Designing a minibinder against a DUF6915 domain-containing protein

The starting design is a 94-residue minibinder that rests three helices against a largely helical surface of its target, a DUF6915 domain-containing protein.

Target sequence: MTPWKHSESSVQKWGGEPEDYIEIHQWLDETKQYTGDWRHRAMRHHSAGVEWGIKKFGHAIVSSNGRKVPVKMILERHITEDCGFVPTPQDWLNTMTVQPWMLKVQKKSIEMKLVVE

Starting design: SDKEKIQRDLESLRAILQAKMRAAQAAGGGGADNPDLRFLIFFFLFLAAHMLGIDDSELSPEDIMKDPKAAARRLQKKLKEKGIDIDLSFIIDS

The predicted pose of the binder on its target:
Amino acid sequence: MTPWKHSESSVQKWGGEPEDYIEIHQWLDETKQYTGDWRHRAMRHHSAGVEWGIKKFGHAIVSSNGRKVPVKMILERHITEDCGFVPTPQDWLNTMTVQPWMLKVQKKSIEMKLVVE
Amino acid sequence: SDKEKIQRDLESLRAILQAKMRAAQAAGGGGADNPDLRFLIFFFLFLAAHMLGIDDSELSPEDIMKDPKAAARRLQKKLKEKGIDIDLSFIIDS
Repeated sequence: MTPWKHSESSVQKWGGEPEDYIEIHQWLDETKQYTGDWRHRAMRHHSAGVEWGIKKFGHAIVSSNGRKVPVKMILERHITEDCGFVPTPQDWLNTMTVQPWMLKVQKKSIEMKLVVE
Repeated sequence: SDKEKIQRDLESLRAILQAKMRAAQAAGGGGADNPDLRFLIFFFLFLAAHMLGIDDSELSPEDIMKDPKAAARRLQKKLKEKGIDIDLSFIIDS
């Protein structure tokens, strides 16, 4: 989902306008600029990323409809919409593989877009 | 943040990364030029930086991608400053 689609989902859940939520959703997805693919989610789509987001945005926002909405819930809803659950950083690291047997059966390589001098 | 929690989380992540590096070496694909290992090392260093309170303006994802060993050396200094006993020589000396 795009950050705007996540913002519309937040409005559906808690009311207000998409503009109330967009900054939080953009922050979760801005890591796409580093990888250019789904692997960017490993950077912030996890339980530690929820903690970092709360530190950045505070514990709650007040939507334009006057409702106090916990930032934790906004972050967790976004991650769940993308991943089906809120992984830990360990979940991401364990599932991203360089195991020898996986290389033999892997049909398509996952490439990281790297900034190289 | 709780120093003991940071210690436990980083030990857990380091153990997972080291196991994957050993598996890659056993398969003959070890070393820093393995693209899958490069991403995992990047991901670990990125996590470690944020857990240590180093934000993107101080050590950006691009900085880590460009020179993972330099990033690891910087994080090793920060770990020592905070009294956290995690050894990153497996990256620095790789």

Binder helix 1 lies along target Pro89, Gln90, Leu93 and Asn94. Helix 2 covers target Met43, Trp52 and Met96, and helix 3 meets target Tyr34. All structures and outcomes here are computed, and none has been checked by experiment. Each mutant alters the incumbent, the best binder so far, and is compared with it.

What do F39Y and L47E do in helix 2? Binder Phe39 touches target Arg39, Ala42, Met96 and Met112, and binder Leu47 touches target Trp52 and Pro89. Predicted binding is weaker. Hydrogen bonds form to target His46 and the Arg39 backbone, but may not repay the lost packing on Ala42, Met112 and Pro89.

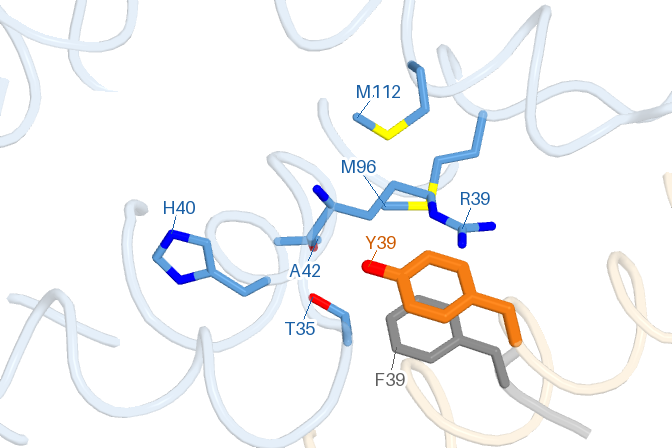
F39Y near target Arg39 and Met96, with the old side chain gray, the new one orange and target residues blue. Here and below, any dashes link polar atoms that lie close in one sampled model; only those that persist from model to model count as bonds in the text.

How do K20D and A27F fare in helix 1? Binder Lys20 hydrogen-bonds to the backbone of target Asn94 and Met96, while binder Ala27 has no steady partner. Predicted affinity falls sharply. No reliable pose emerges, but aspartate plausibly cannot replace lysine as a donor to backbone carbonyls.

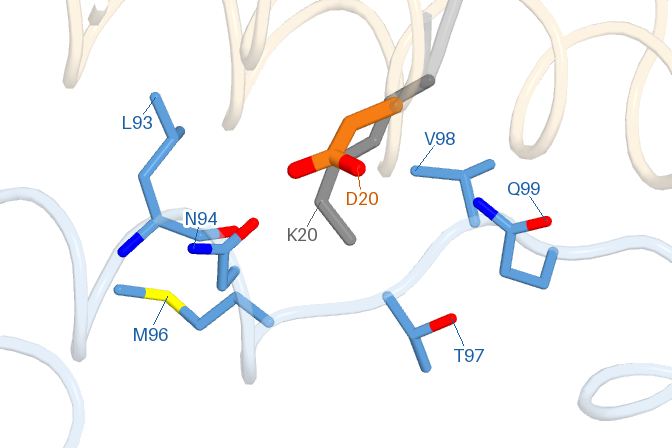
K20D laid onto the earlier pose, near target Asn94 and Met96.

What happens with L37W and D56W? Binder Leu37 grazes target Val98, and binder Asp56, in a loop, forms a salt bridge with target Arg44. The mutant scores below the incumbent. Binder Trp37 finds no steady partner, and Trp56 packs against target Tyr34 and Arg44. Losing the charge pair may matter, although another appears between binder Lys5 and target Glu51.

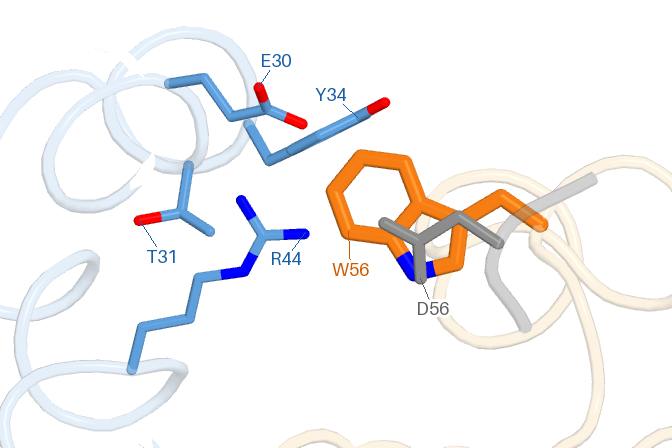
D56W near target Tyr34 and Arg44.

What comes of D9E, F46Y and M51F? Binder Asp9 brushes target Gln90, binder Phe46 rests on target Met43 and Trp52, and binder Met51 lacks steady contact. Predicted binding is stronger, and all three carry forward. The longer glutamate hydrogen-bonds to target Gln90, the tyrosine keeps Met43 and bonds to target Arg44, and the phenylalanine reaches target Ala48. Any of these could contribute.

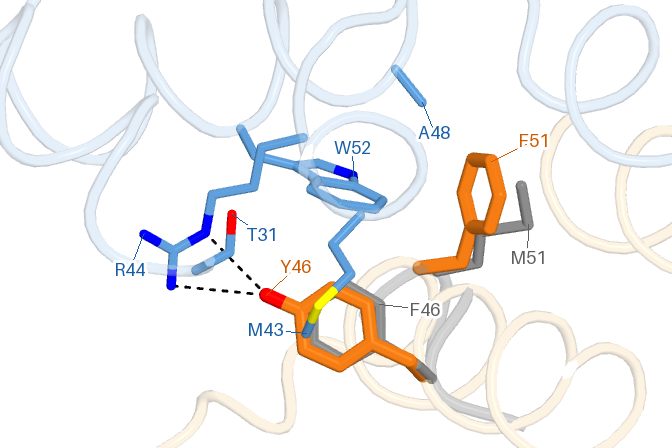
F46Y and M51F near target Met43, Arg44 and Ala48.

Where do F42L and P61V lead? Binder Phe42 and Pro61, in helices 2 and 3, both touch target Met43, and the proline also meets target Tyr34. Predicted affinity falls. The leucine only grazes Met43 and the valine keeps just Tyr34, suggesting that the methionine is less snugly enclosed.

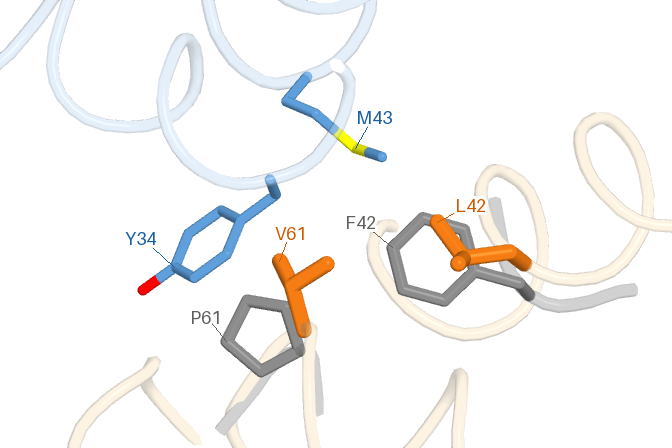
P61V and F42L near target Tyr34 and Met43.

What about Y46D and S60E? Binder Tyr46 engages target Met43 and Arg44, while binder Ser60, in a loop, has no steady partner. Predicted binding is far weaker. The pose shifts, the aspartate hardly reaches Met43, and the glutamate stays unengaged. A short acid probably cannot replace the ring's packing, even with an arginine nearby.

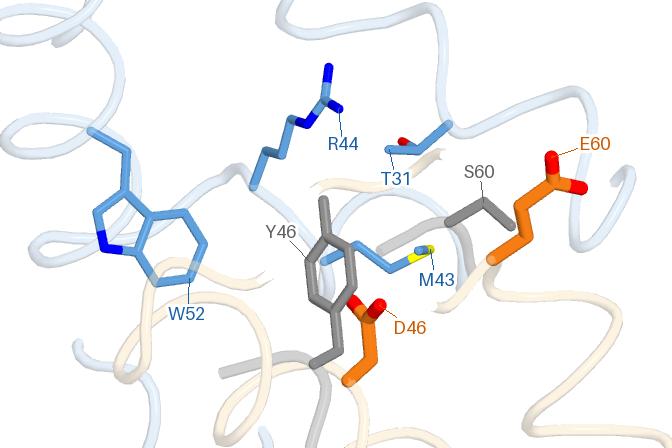
Y46D and S60E with target Met43 and Arg44.

How does the interface respond to I16V and Y46E? Binder Ile16 lies against target Gln90, Leu93 and Asn94, and binder Tyr46 against target Met43 and Arg44. This mutant scores far below the incumbent. The valine retains only Leu93, the new glutamate scarcely meets Met43, and binder Glu9 loses its hydrogen bond. Thinner packing at both sites is the likely cause.

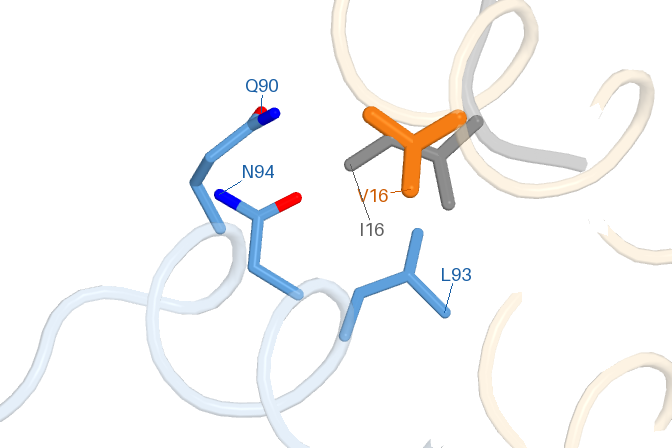
I16V near target Gln90, Leu93 and Asn94.

What follows from L10M, L13A and Y46D? Binder Leu10 has no steady contact, Leu13 sits on target Pro89, Gln90 and Leu93, and binder Tyr46 holds target Met43 and Arg44. The combination is expected to reduce affinity. The methionine finds no partner, and the alanine and aspartate seem too short to fill the vacated spaces.

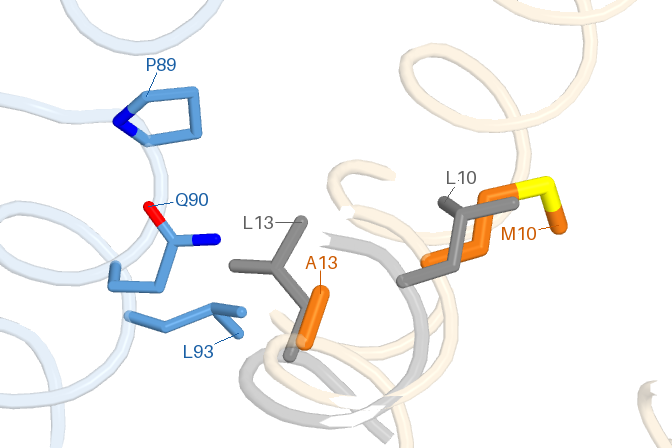
L13A and L10M with target Pro89, Gln90 and Leu93.

What do I16E and L40F bring? Binder Ile16 touches target Gln90, Leu93 and Asn94, and binder Leu40 touches target Leu93 and Met96. Predicted binding weakens. The phenylalanine trades Leu93 for target Thr97 and Val98, the new glutamate keeps only Leu93, and binder Glu9 loses its hydrogen bond. Placing a charge against leucine may be part of the cost.

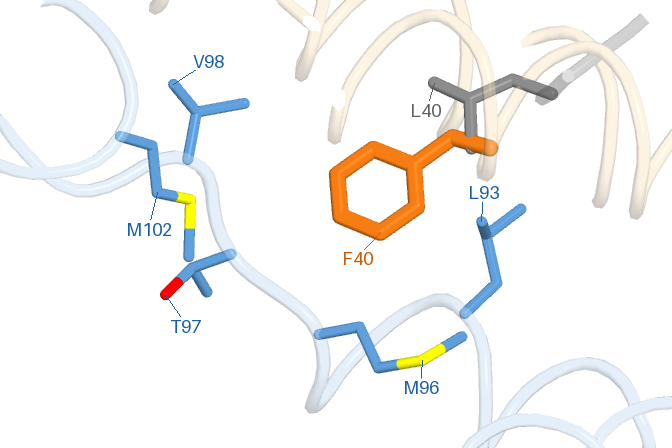
L40F near target Met96, Thr97 and Val98.

How do L37I and H50N compare? In the incumbent, binder Leu37 has no steady contact, and binder His50 leans on target Trp52. Predicted affinity rises, and both mutations are kept. The isoleucine still lacks a partner and the asparagine still meets Trp52, so the contacts do not explain the gain.

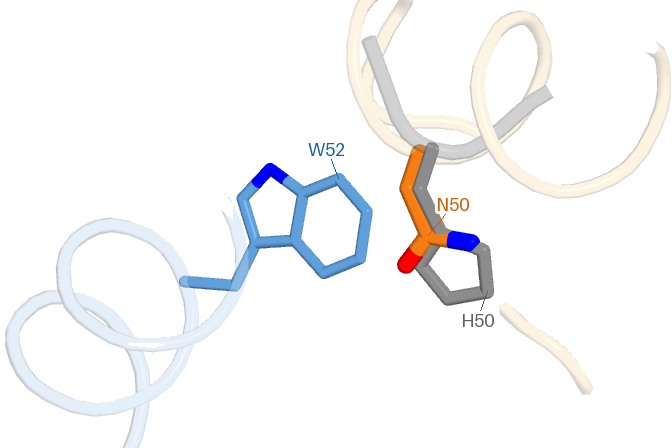
H50N beside target Trp52.

What changes with D36M and L40M in helix 2? Binder Asp36 now has no steady partner, while Leu40 rests on target Leu93 and Met96. The pair is expected to enhance affinity and joins the incumbent. In a shifted pose, binder Met36 covers target Met96, Val98 and Met102, and binder Met40 adds Val98 to the old contacts. Binder Ala24 also reaches Val98, and binder Asn34 bonds to the backbone of target Gln99. Flexible nonpolar chains probably suit this greasy stretch, though neither mutation is tested alone.

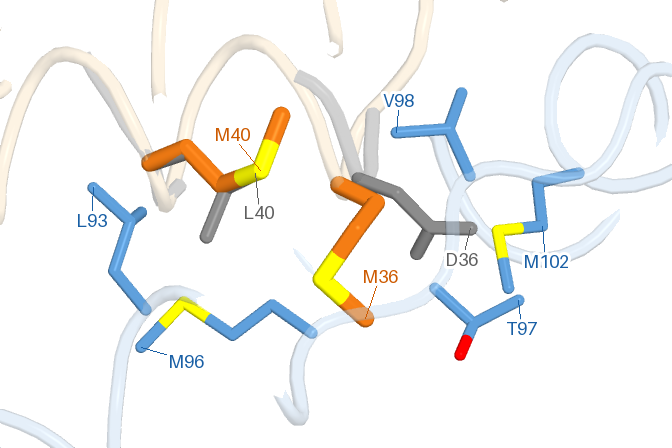
D36M and L40M near target Met96, Val98 and Met102, with the old binder laid onto the new pose.

What results from E9S, L13T and L47Y? Binder Glu9 bonds to target Gln90, binder Leu13 touches target Pro89 and Gln90, and binder Leu47 touches target Trp52 and Pro89. Predicted binding is weaker. The threonine bonds to Gln90 and the tyrosine adds target Ala48, but binder positions 9 and 12 lose their bonds to Gln90, and position 13 leaves Pro89. Those losses may outweigh the gains.

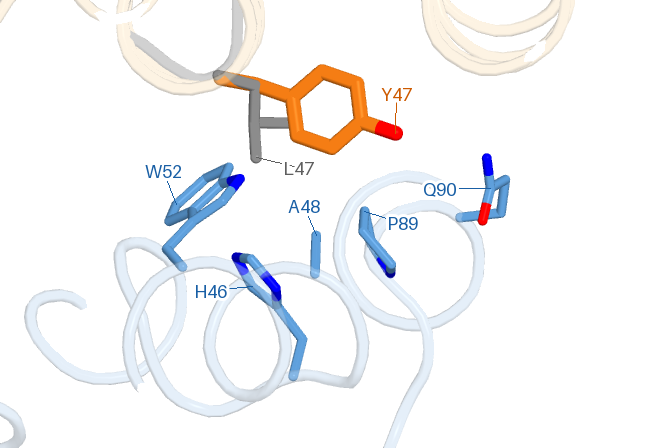
L47Y near target Ala48, Trp52 and Pro89.

How do L47F and N50W fare? Binder Leu47 and Asn50 both meet target Trp52, and the leucine also meets target Pro89. The mutant scores below the incumbent. The phenylalanine leaves Trp52 for target Ala42, Met43 and His46, and the tryptophan adds target Trp27. Binder Asn34 and Pro35 lose contacts elsewhere, so the added bulk may disturb the helix's seating.

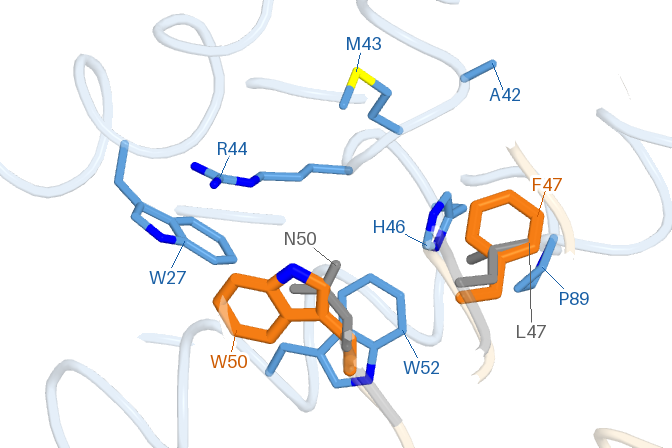
L47F and N50W near target Trp27, Trp52 and Pro89.

What is the effect of D2E and Q7E, at helix 1 positions without steady target contact? Predicted affinity is essentially unchanged, and the incumbent stays. Binder Glu7 remains free, while Glu2 forms a salt bridge with target Lys55 that is perhaps too exposed to water to add much.

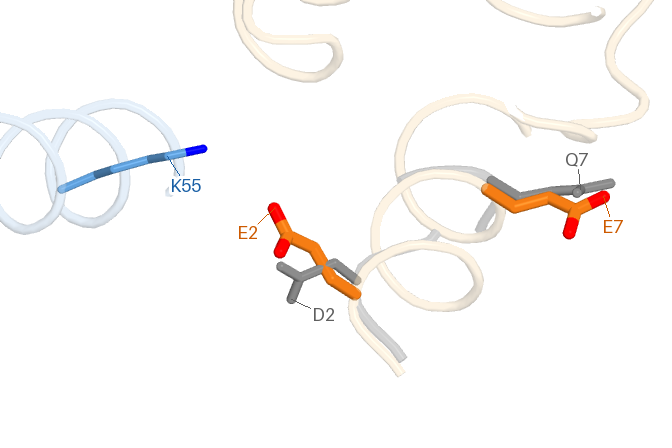
D2E and Q7E with target Lys55.

What happens with E9R, L17F and F43K? Binder Glu9 bonds to target Gln90, binder Leu17 grazes target Leu93, and binder Phe43 nestles among target Ala42, Pro89, Trp92, Leu93 and Met96. Predicted affinity falls steeply. There is no dependable pose to inspect. Burying lysine in a nonpolar pocket is a likely cause, though the other mutations may contribute.

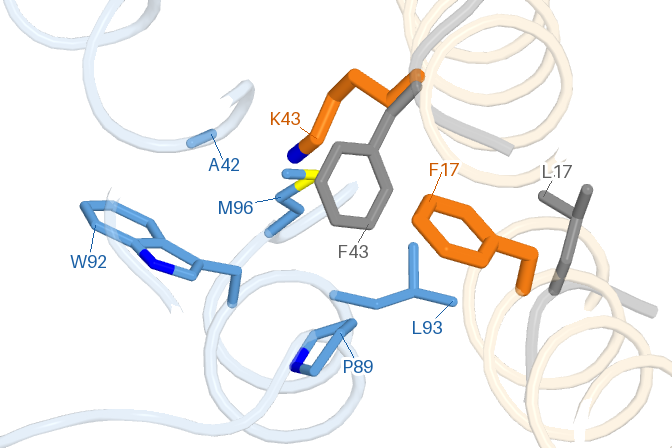
F43K and L17F laid onto the earlier pose, near target Trp92, Leu93 and Met96.

Where do G29E and M40H lead? Binder Gly29, in a loop, skims target Val98, Pro100 and Leu103, and binder Met40 lies on target Leu93, Met96 and Val98. Predicted binding is much weaker. The glutamate has no steady partner, the histidine loses Val98, and binder Ala24 and Asn34 lose contacts too. Polar replacements may loosen this end of the interface.

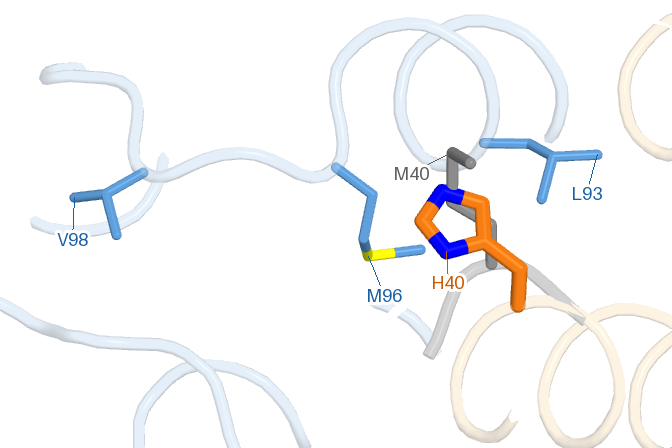
M40H near target Leu93, Met96 and Val98.

The best design overall carries D9E, D36M, L37I, L40M, F46Y, H50N and M51F. Its interface is confidently modelled, and its predicted binding is far stronger than the starting design's.

Final design: SDKEKIQRELESLRAILQAKMRAAQAAGGGGADNPMIRFMIFFFLYLAANFLGIDDSELSPEDIMKDPKAAARRLQKKLKEKGIDIDLSFIIDS

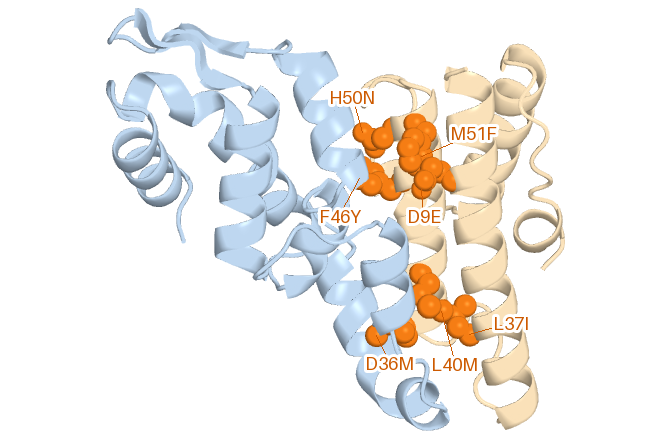
The final complex, with the target pale blue, the binder pale orange and the changed side chains as orange spheres.

The predictions favor a nonpolar core on binder helix 2: phenylalanines at 39, 42 and 43, leucine at 47, and methionines at 36 and 40 against target Met96 and Val98. They favor binder Tyr46, which combines packing on target Met43 with a bond to Arg44, alongside binder Asn50, Phe51 and Pro61. On binder helix 1, they favor Leu13 and Ile16 for packing, Glu9 for bonding to target Gln90, and binder Lys20 for the target backbone.

Because mutations come in groups, each preference is an inference. The predictions argue against new charges in the core, shorter packing residues and larger rings at binder position 47, and against giving up a close nonpolar fit for an extra hydrogen bond.